# A minibinder for 4a-hydroxytetrahydrobiopterin dehydratase, substitution by substitution

The target is 4a-hydroxytetrahydrobiopterin dehydratase from Pseudomonadota.

Target sequence: MTDKASASCPEGWELQKRPLAWNRRLDFADYGETRDFLDRLAERSEACGYYPNLNFARTYVVVSIQFDEDAVDGPRRELVNAVQECERSARGKA

Starting binder sequence: DNNAAKIEVVSKDKKAKARVESDVEKHKALQTVLRQADKNLSVVITIVKDKGGGFNVEITLTVKKQTVKVKKYYKFLLSVLADVYVFIEKLLAQ

The two are predicted to dock like this:
């Protein structure tokens, strides 16, 4: 993969330059949904081998995918897909 | 913050202990609620790896002279901190 992370931030994510990261805030109706999202994401992170940084409270999660180099690897690309799928599963279509 | 509540992590599983300690340190929302609770709150997280995978965890919250213990199985250590955050938030709302 030759895509630069600084040029390839996906829709719905925000680019952070220092440190280089993609950030996404997700809001949920209650703790049950938030917890279900976190549990699903933990499983997907284990499966793909990349663990994002997480900042969460009762009803929100901020997911941060951090990059050591300005390049997108397979696990981080899969993590982006995983977040979207986990969000949909935890609360249905938003 | 000398007045912030602190979380002690106890485990013979050095990897699990280190993982939770790192997650606590990096978790901005959790650190905020620990500062709000001040040092009258003490949290001890005791982690034992389960033979079948996952973790058996005891969360002990002590405020002043009262202690609450919660014992649960967690497939992922991240879920422990989700519950801890909510437990502290509920204590602060009283």
């Amino acid at each position: 993969m030759t895509d630069k992370a600084s040029a390839s931030c996906p829709e719905g994510w925000e680019l952070q330059k220092r440190p280089l990261a993609w950030n996404r805030r997700l809001d949920f109706a209650d703790y049950g949904e938030t917890r279900d999202f976190l549990d699903r994401l933990a499983e997907r992170s284990e499966a793909c081998g990349y663990y994002p940084n997480l900042n969460f409270a009762r009803t929100y999660v901020v997911v941060s995918i951090q990059f050591d180099e300005d390049a997108v690897d397979g696990p981080r690309r899969e993590l982006v897909n995983a977040v979207q799928e986990c969000e949909r599963s935890a609360r249905g279509k938003a | 913050d000398n007045n912030a509540a602190k979380i002690e992590v106890v485990s013979k599983d050095k990897k699990a202990k280190a993982r939770v300690e790192s997650d606590v340190e990096k978790h901005k929302a959790l650190q905020t609620v620990l500062r709000q609770a001040d040092k009258n709150l003490s949290v001890v997280i005791t982690i034992v790896k389960d033979k079948g995978g996952g973790f058996n965890v005891e969360i002990t919250l002590t405020v002043k002279k009262q202690t609450v213990k919660v014992k649960k199985y967690y497939k992922f250590l991240l879920s422990v901190l989700a519950d801890v955050y909510v437990f502290i938030e509920k204590l602060l709302a009283q």

Nothing here is measured in an assay; every structure and every effect on binding is a model's prediction.

## The binder's third helix, near target Tyr31 and Ala57

Each round alters the parent sequence, meaning the best design so far. The first tries Y85F, and its predicted consequence for complex formation is a large loss. Binder Tyr85 rests against target Ala57, whereas the phenylalanine variant cannot be placed reliably on the target. Only a hydroxyl is removed, which suggests that this group matters, although the contacts do not show why. Tyr85 stays.

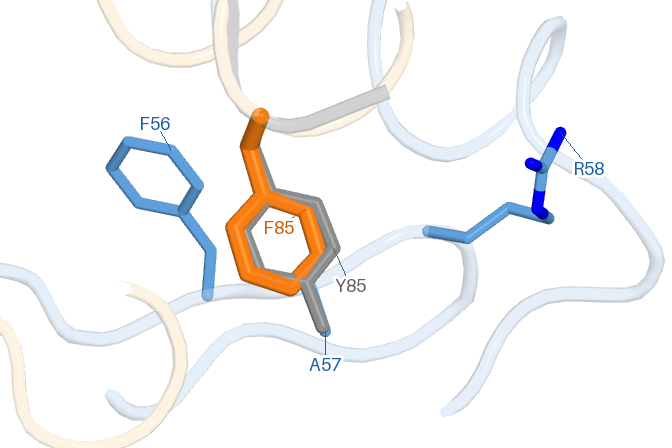
Y85F is shown with the old side chain in gray, the new one in orange, and target Phe56, Ala57 and Arg58 in blue. Only one of the repeated predictions is pictured each time, with dashes for its possible hydrogen bonds; a bond that most other predictions lack is treated as absent in the text.

The binder next receives V86F, and predicted binding declines steeply. Binder Val86 sits against target Tyr31 and Arg58; with phenylalanine, no dependable complex emerges. The ring may be too large for a space that suits a small branched side chain, and valine is kept.

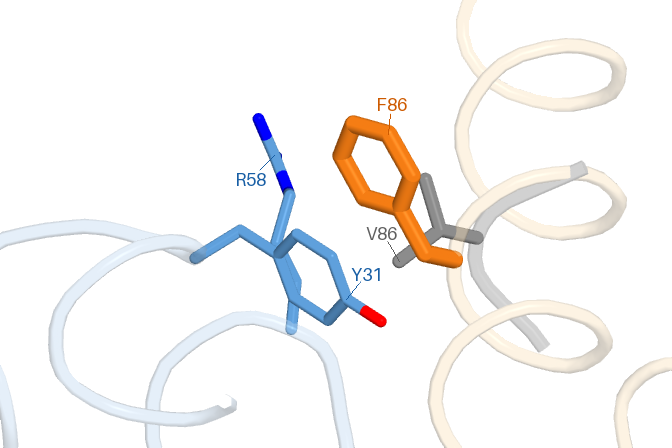
V86F is shown beside target Tyr31 and Arg58.

With A82L, the binder is expected to bind about as avidly as the parent sequence. Binder Ala82 touches target Tyr31 and Phe56 and makes a backbone hydrogen bond to Tyr31. Leucine also reaches target Thr34, Arg35, Leu38 and Ala57, while binder Tyr74 settles against Arg35 and binder Leu81 against Phe56. However, binder positions 82 and 83 both lose their backbone hydrogen bonds to Tyr31. The gains and losses may cancel, and the substitution is not carried forward.

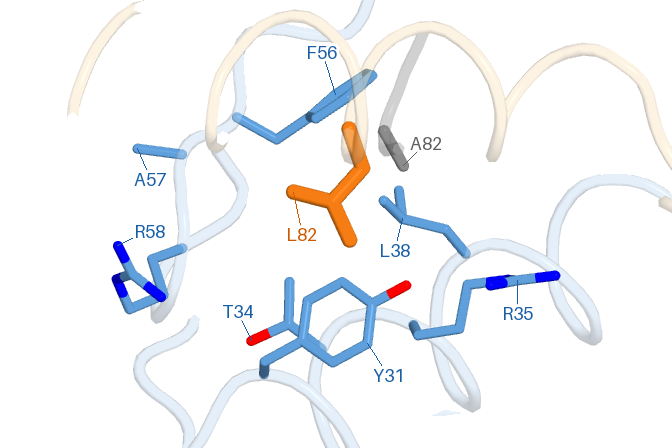
A82L appears among target Tyr31, Thr34, Arg35, Leu38, Phe56 and Ala57.

## Beside target Arg35, Tyr51 and Asn55

For Y74F, the computed effect on complex formation is a large loss. Tyr74, on the binder's fourth strand, only grazes target Arg35, yet without its hydroxyl the binder has no well-defined position on the target. So faint a contact does not explain the result. The parent sequence stands.

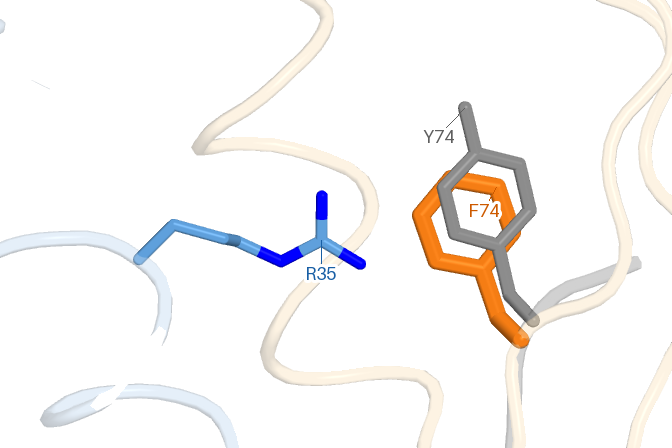
Y74F is shown next to target Arg35.

The next round introduces R19N, and modelled binding falls sharply. Arg19, in the binder's first helix, brushes target Tyr51, and the asparagine variant gives no trustworthy arrangement of the two proteins. Arginine's reach or charge may matter, but the contact is too slight to settle this. Arg19 is retained.

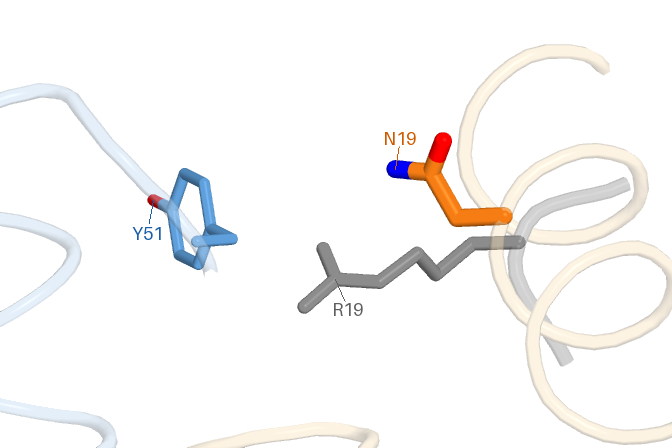
R19N is shown near target Tyr51.

A binder carrying A29W is predicted to bind far less avidly than the parent sequence. Ala29, in the binder's second helix, makes a backbone hydrogen bond to target Asn55. Tryptophan keeps it and lies against target Asn55, Phe56, Tyr60 and Val62. Elsewhere, binder His27 gains a hydrogen bond to Asn55, and binder Arg19 and Leu78 meet target Tyr51 and Ala42, respectively. These added contacts do not explain the loss; perhaps accommodating the ring strains the binder. The substitution is dropped.

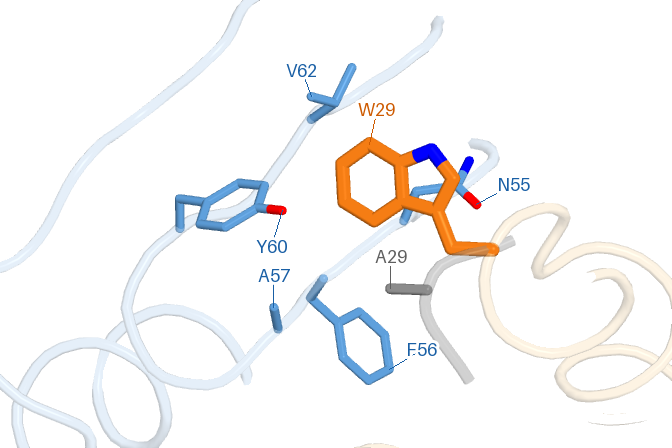
A29W appears with target Asn55, Phe56, Ala57, Tyr60 and Val62.

At the same position, A29Q brings a predicted loss in complex formation. Glutamine preserves the backbone bond to target Asn55 but adds no contact of its own, although binder His27 and Lys28 engage Asn55 further and binder Arg19 meets target Tyr51. Since an aromatic and a polar replacement both fare worse, small size is plausibly what suits this position. Alanine remains.

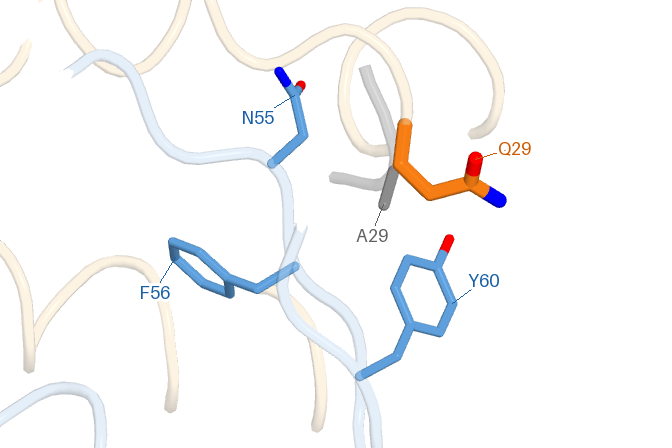
A29Q is shown with target Asn55, Phe56 and Tyr60.

## Along the target helix from Arg35 to Glu46

The binder is now given F76Q, and the computed outcome is a steep decline in binding. Phe76, in a binder loop, covers target Ala42 and Glu43; with glutamine, the placement of the binder becomes uncertain. A flat ring can shield alanine's methyl group and the carbon stem of glutamate, which a flexible amide probably does less well. Phe76 is kept.

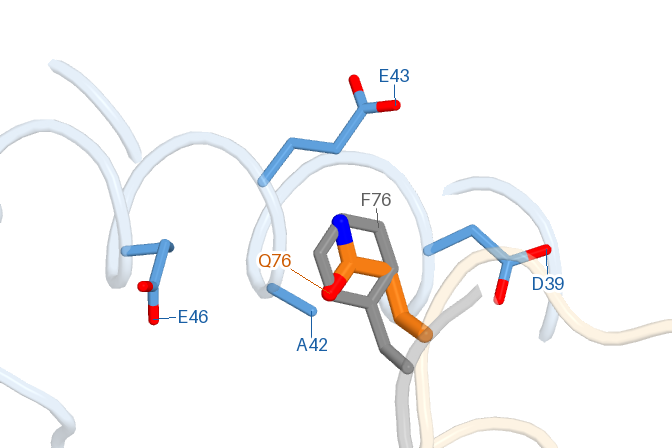
F76Q is shown facing target Asp39, Ala42, Glu43 and Glu46.

With L78W, the binder is expected to bind far more avidly than the parent sequence. Leu78, in the binder's third helix, contacts target Leu38, Leu54 and Phe56. Tryptophan keeps Leu54 and exchanges the others for target Leu41, Ala42 and Pro52. Binder Leu81 takes up the contact with Phe56, and binder Arg19 settles against target Tyr51. The broad indole ring appears to fill a hydrophobic hollow between the target's helix and strand more fully than leucine can. L78W enters the parent sequence.

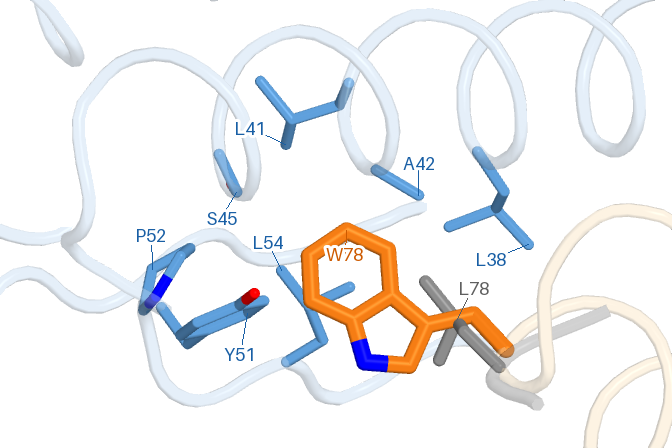
L78W appears among target Leu38, Leu41, Ala42, Ser45, Tyr51, Pro52 and Leu54.

Y74F is tried on this new parent sequence, and its predicted consequence is a large loss. Binder Tyr74 still only skims target Arg35, and the variant again lacks a reliable bound arrangement. The hydroxyl might support the binder's own structure, but the interface offers no explanation. Tyrosine stays.

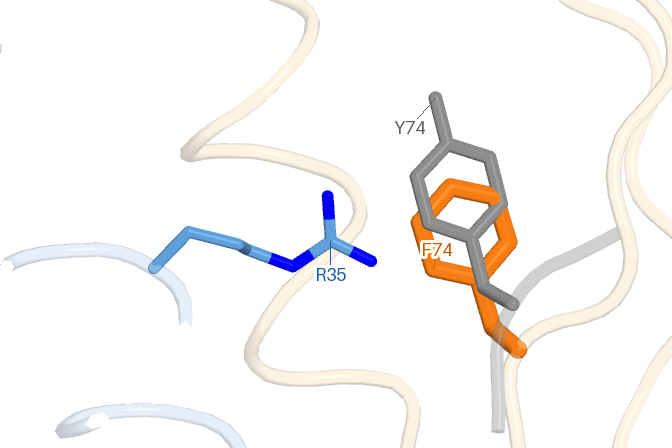
Y74F is drawn alongside target Arg35.

The next substitution is F76K, and modelled binding drops sharply. Binder Phe76 now spans target Asp39, Ala42, Glu43 and Glu46. Lysine might seem a natural partner for this acidic patch, yet it yields no convincing complex and is discarded. Together with the glutamine result, this suggests that nonpolar coverage counts for more here than polarity or complementary charge.

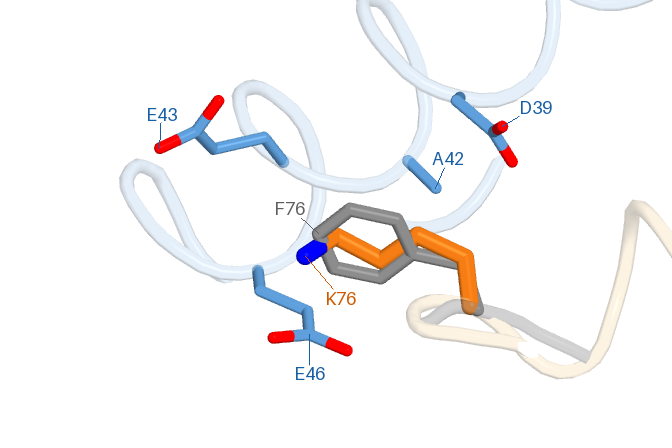
F76K, laid onto the earlier design's pose, is shown with target Asp39, Ala42, Glu43 and Glu46.

## Around target Tyr31, Arg35 and Arg58

The V86Q binder is predicted to bind far less avidly than the parent sequence. Binder Val86 nestles against target Tyr31 and Arg58, while the glutamine variant finds no clear position on the target. Glutamine is longer and polar, so, like phenylalanine, it may be a poor match for a compact nonpolar site. Valine is retained.

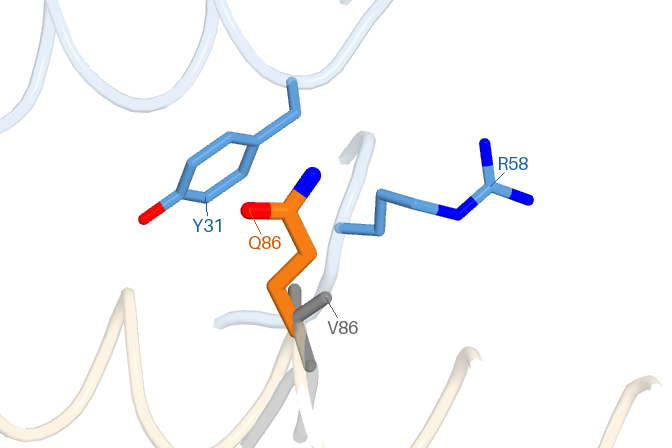
V86Q is shown with target Tyr31 and Arg58.

For Y85L, the modelled consequence for complex formation is a large loss. Leucine replaces the binder ring that lies on target Ala57, and the complex can no longer be predicted with confidence. Neither leucine nor phenylalanine stands in for tyrosine, so hydrophobicity alone seems insufficient. Tyr85 stays.

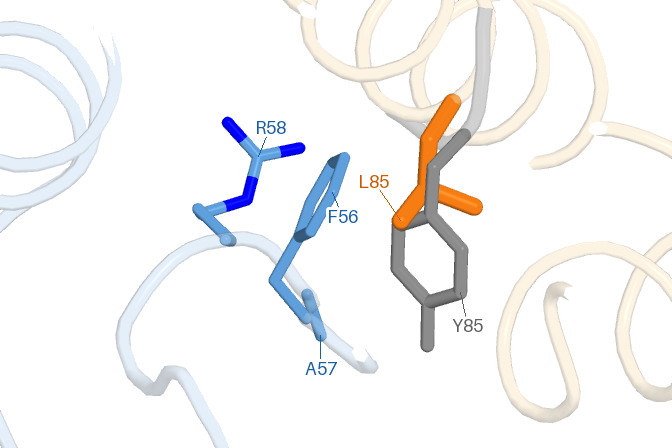
Y85L appears beside target Phe56, Ala57 and Arg58.

A82L is now made alongside binder Trp78, and predicted binding improves. Where alanine touches target Tyr31 and Phe56, leucine adds target Thr34, Arg35 and Leu38, and Trp78 also gains Leu38. Several polar links disappear: the backbone hydrogen bonds from binder positions 82 and 83 to Tyr31, binder Ser79's hydrogen bond to Arg35, and binder Asp83's salt bridge with Arg35. The same substitution made little difference before L78W, so its benefit seems to depend on the tryptophan, perhaps because the two side chains enclose Leu38 together. A82L joins the parent sequence.

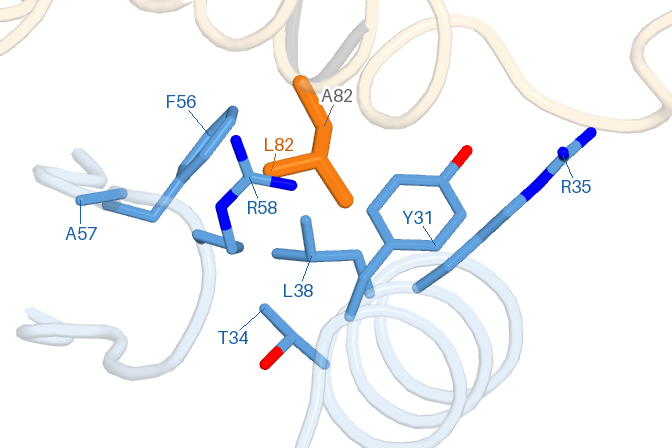
A82L is drawn among target Tyr31, Thr34, Arg35, Leu38 and Phe56.

With Y74F on this background, the binder is expected to bind less avidly than the parent sequence. Binder Tyr74 now has no consistent contact with the target. Phenylalanine grazes target Arg35, and binder Lys28 gains a backbone hydrogen bond to target Asn55, neither of which accounts for the decline. Tyrosine is kept, and its advantage on each background hints at an indirect role.

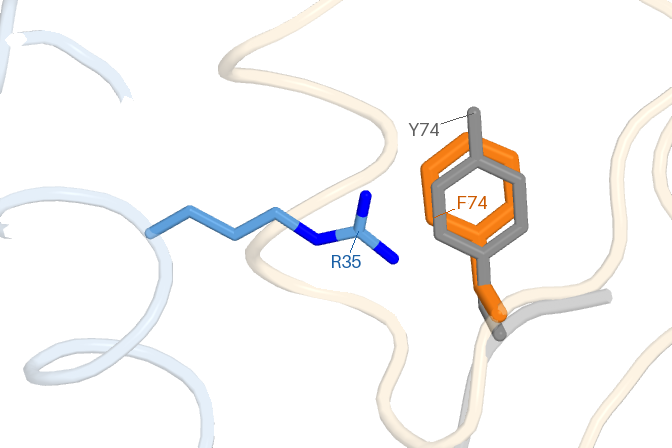
Y74F is shown in close-up with target Arg35.

## From target Asn53 across to Arg58 and Asp39

The next round tests K26F, whose computed effect on complex formation is a large loss. Lys26, in the binder's first helix, lightly touches target Asn53 and Leu54, and phenylalanine leaves the binder without a dependable placement. A flexible charged residue may suit this spot better than a rigid ring, though the contacts say little. Lysine remains.

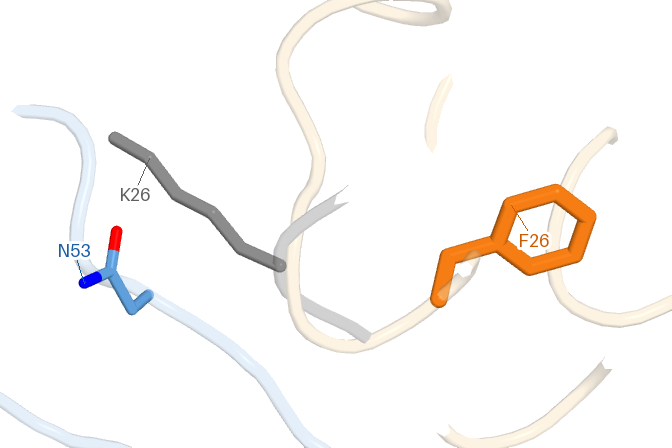
K26F, laid onto the earlier design's pose, is shown near target Asn53.

The binder then receives V86I, and predicted binding is essentially unchanged. Isoleucine keeps valine's contacts with target Tyr31 and Arg58, while binder Lys72 gains a hydrogen bond to Tyr31 and binder Leu82 reaches target Ala57. Unlike phenylalanine and glutamine, isoleucine shares valine's branched aliphatic character, which probably explains the tolerance. With no clear gain, the parent sequence keeps valine.

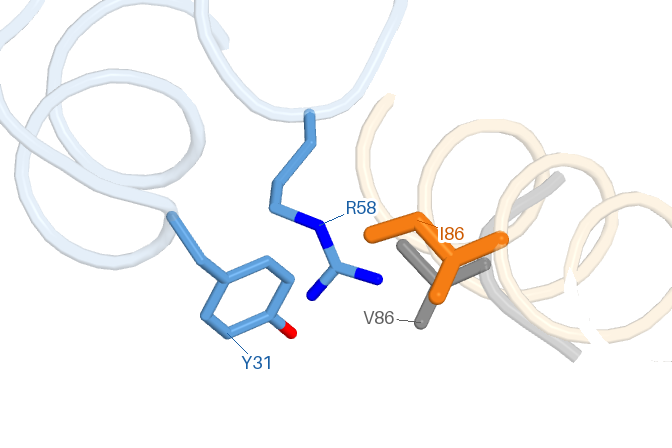
V86I appears next to target Tyr31 and Arg58.

A binder with S79E is predicted to bind far less avidly than the parent sequence. Ser79, in the binder's third helix, forms a hydrogen bond with target Asp39, and the glutamate variant gives no reliable complex. A longer, negatively charged side chain would likely crowd the site and repel that aspartate. Serine is retained.

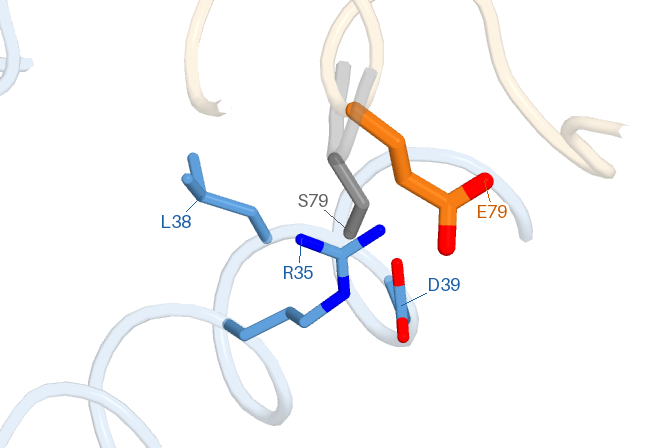
S79E is shown with target Arg35, Leu38 and Asp39.

## The interface as a whole

The best design carries L78W+A82L. It is predicted to bind far better than the starting design, and its interface is modelled with confidence.

Final binder sequence: DNNAAKIEVVSKDKKAKARVESDVEKHKALQTVLRQADKNLSVVITIVKDKGGGFNVEITLTVKKQTVKVKKYYKFLWSVLLDVYVFIEKLLAQ

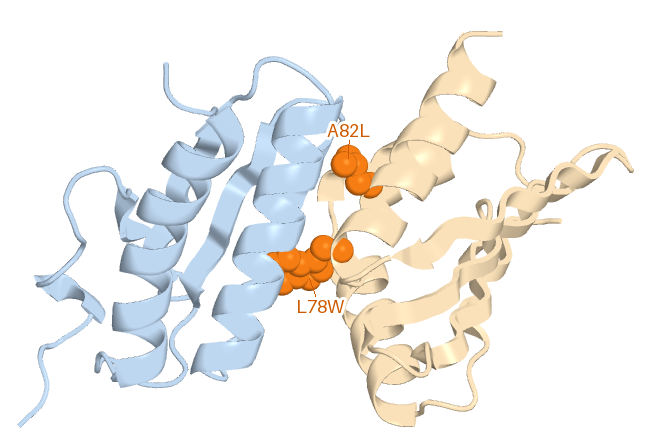
The whole final complex is shown with the target in pale blue, the binder in pale orange and the L78W+A82L side chains as orange spheres.

The predictions favor a hydrophobic core centered on the binder's third helix. Tryptophan at position 78 lies among target Leu38, Leu41, Ala42, Pro52 and Leu54. With it in place, leucine is preferred at binder position 82, extending the packing over target Tyr31, Thr34, Arg35 and Phe56 even at the cost of polar bonds. Around this core, the favored binder residues are phenylalanine at 76 over the target helix, tyrosine at 85 against target Ala57, and valine or isoleucine at 86.

Polar contacts border the core. Small, uncharged Ser79 on the binder suits target Asp39, and binder Ala29 bonds to target Asn55 through the backbone. Binder His27, Asp83 and Glu89 pair with the target's Phe56 backbone, Tyr31 and Arg58, respectively, although no round tests them.

On the binder, the predictions argue against tryptophan or glutamine at 29, polar replacements at 76, an acid at 79, and an aromatic or polar side chain at 86. They also favor keeping binder Arg19, Lys26 and Tyr74, whose replacements are costly even when these residues hardly touch the target.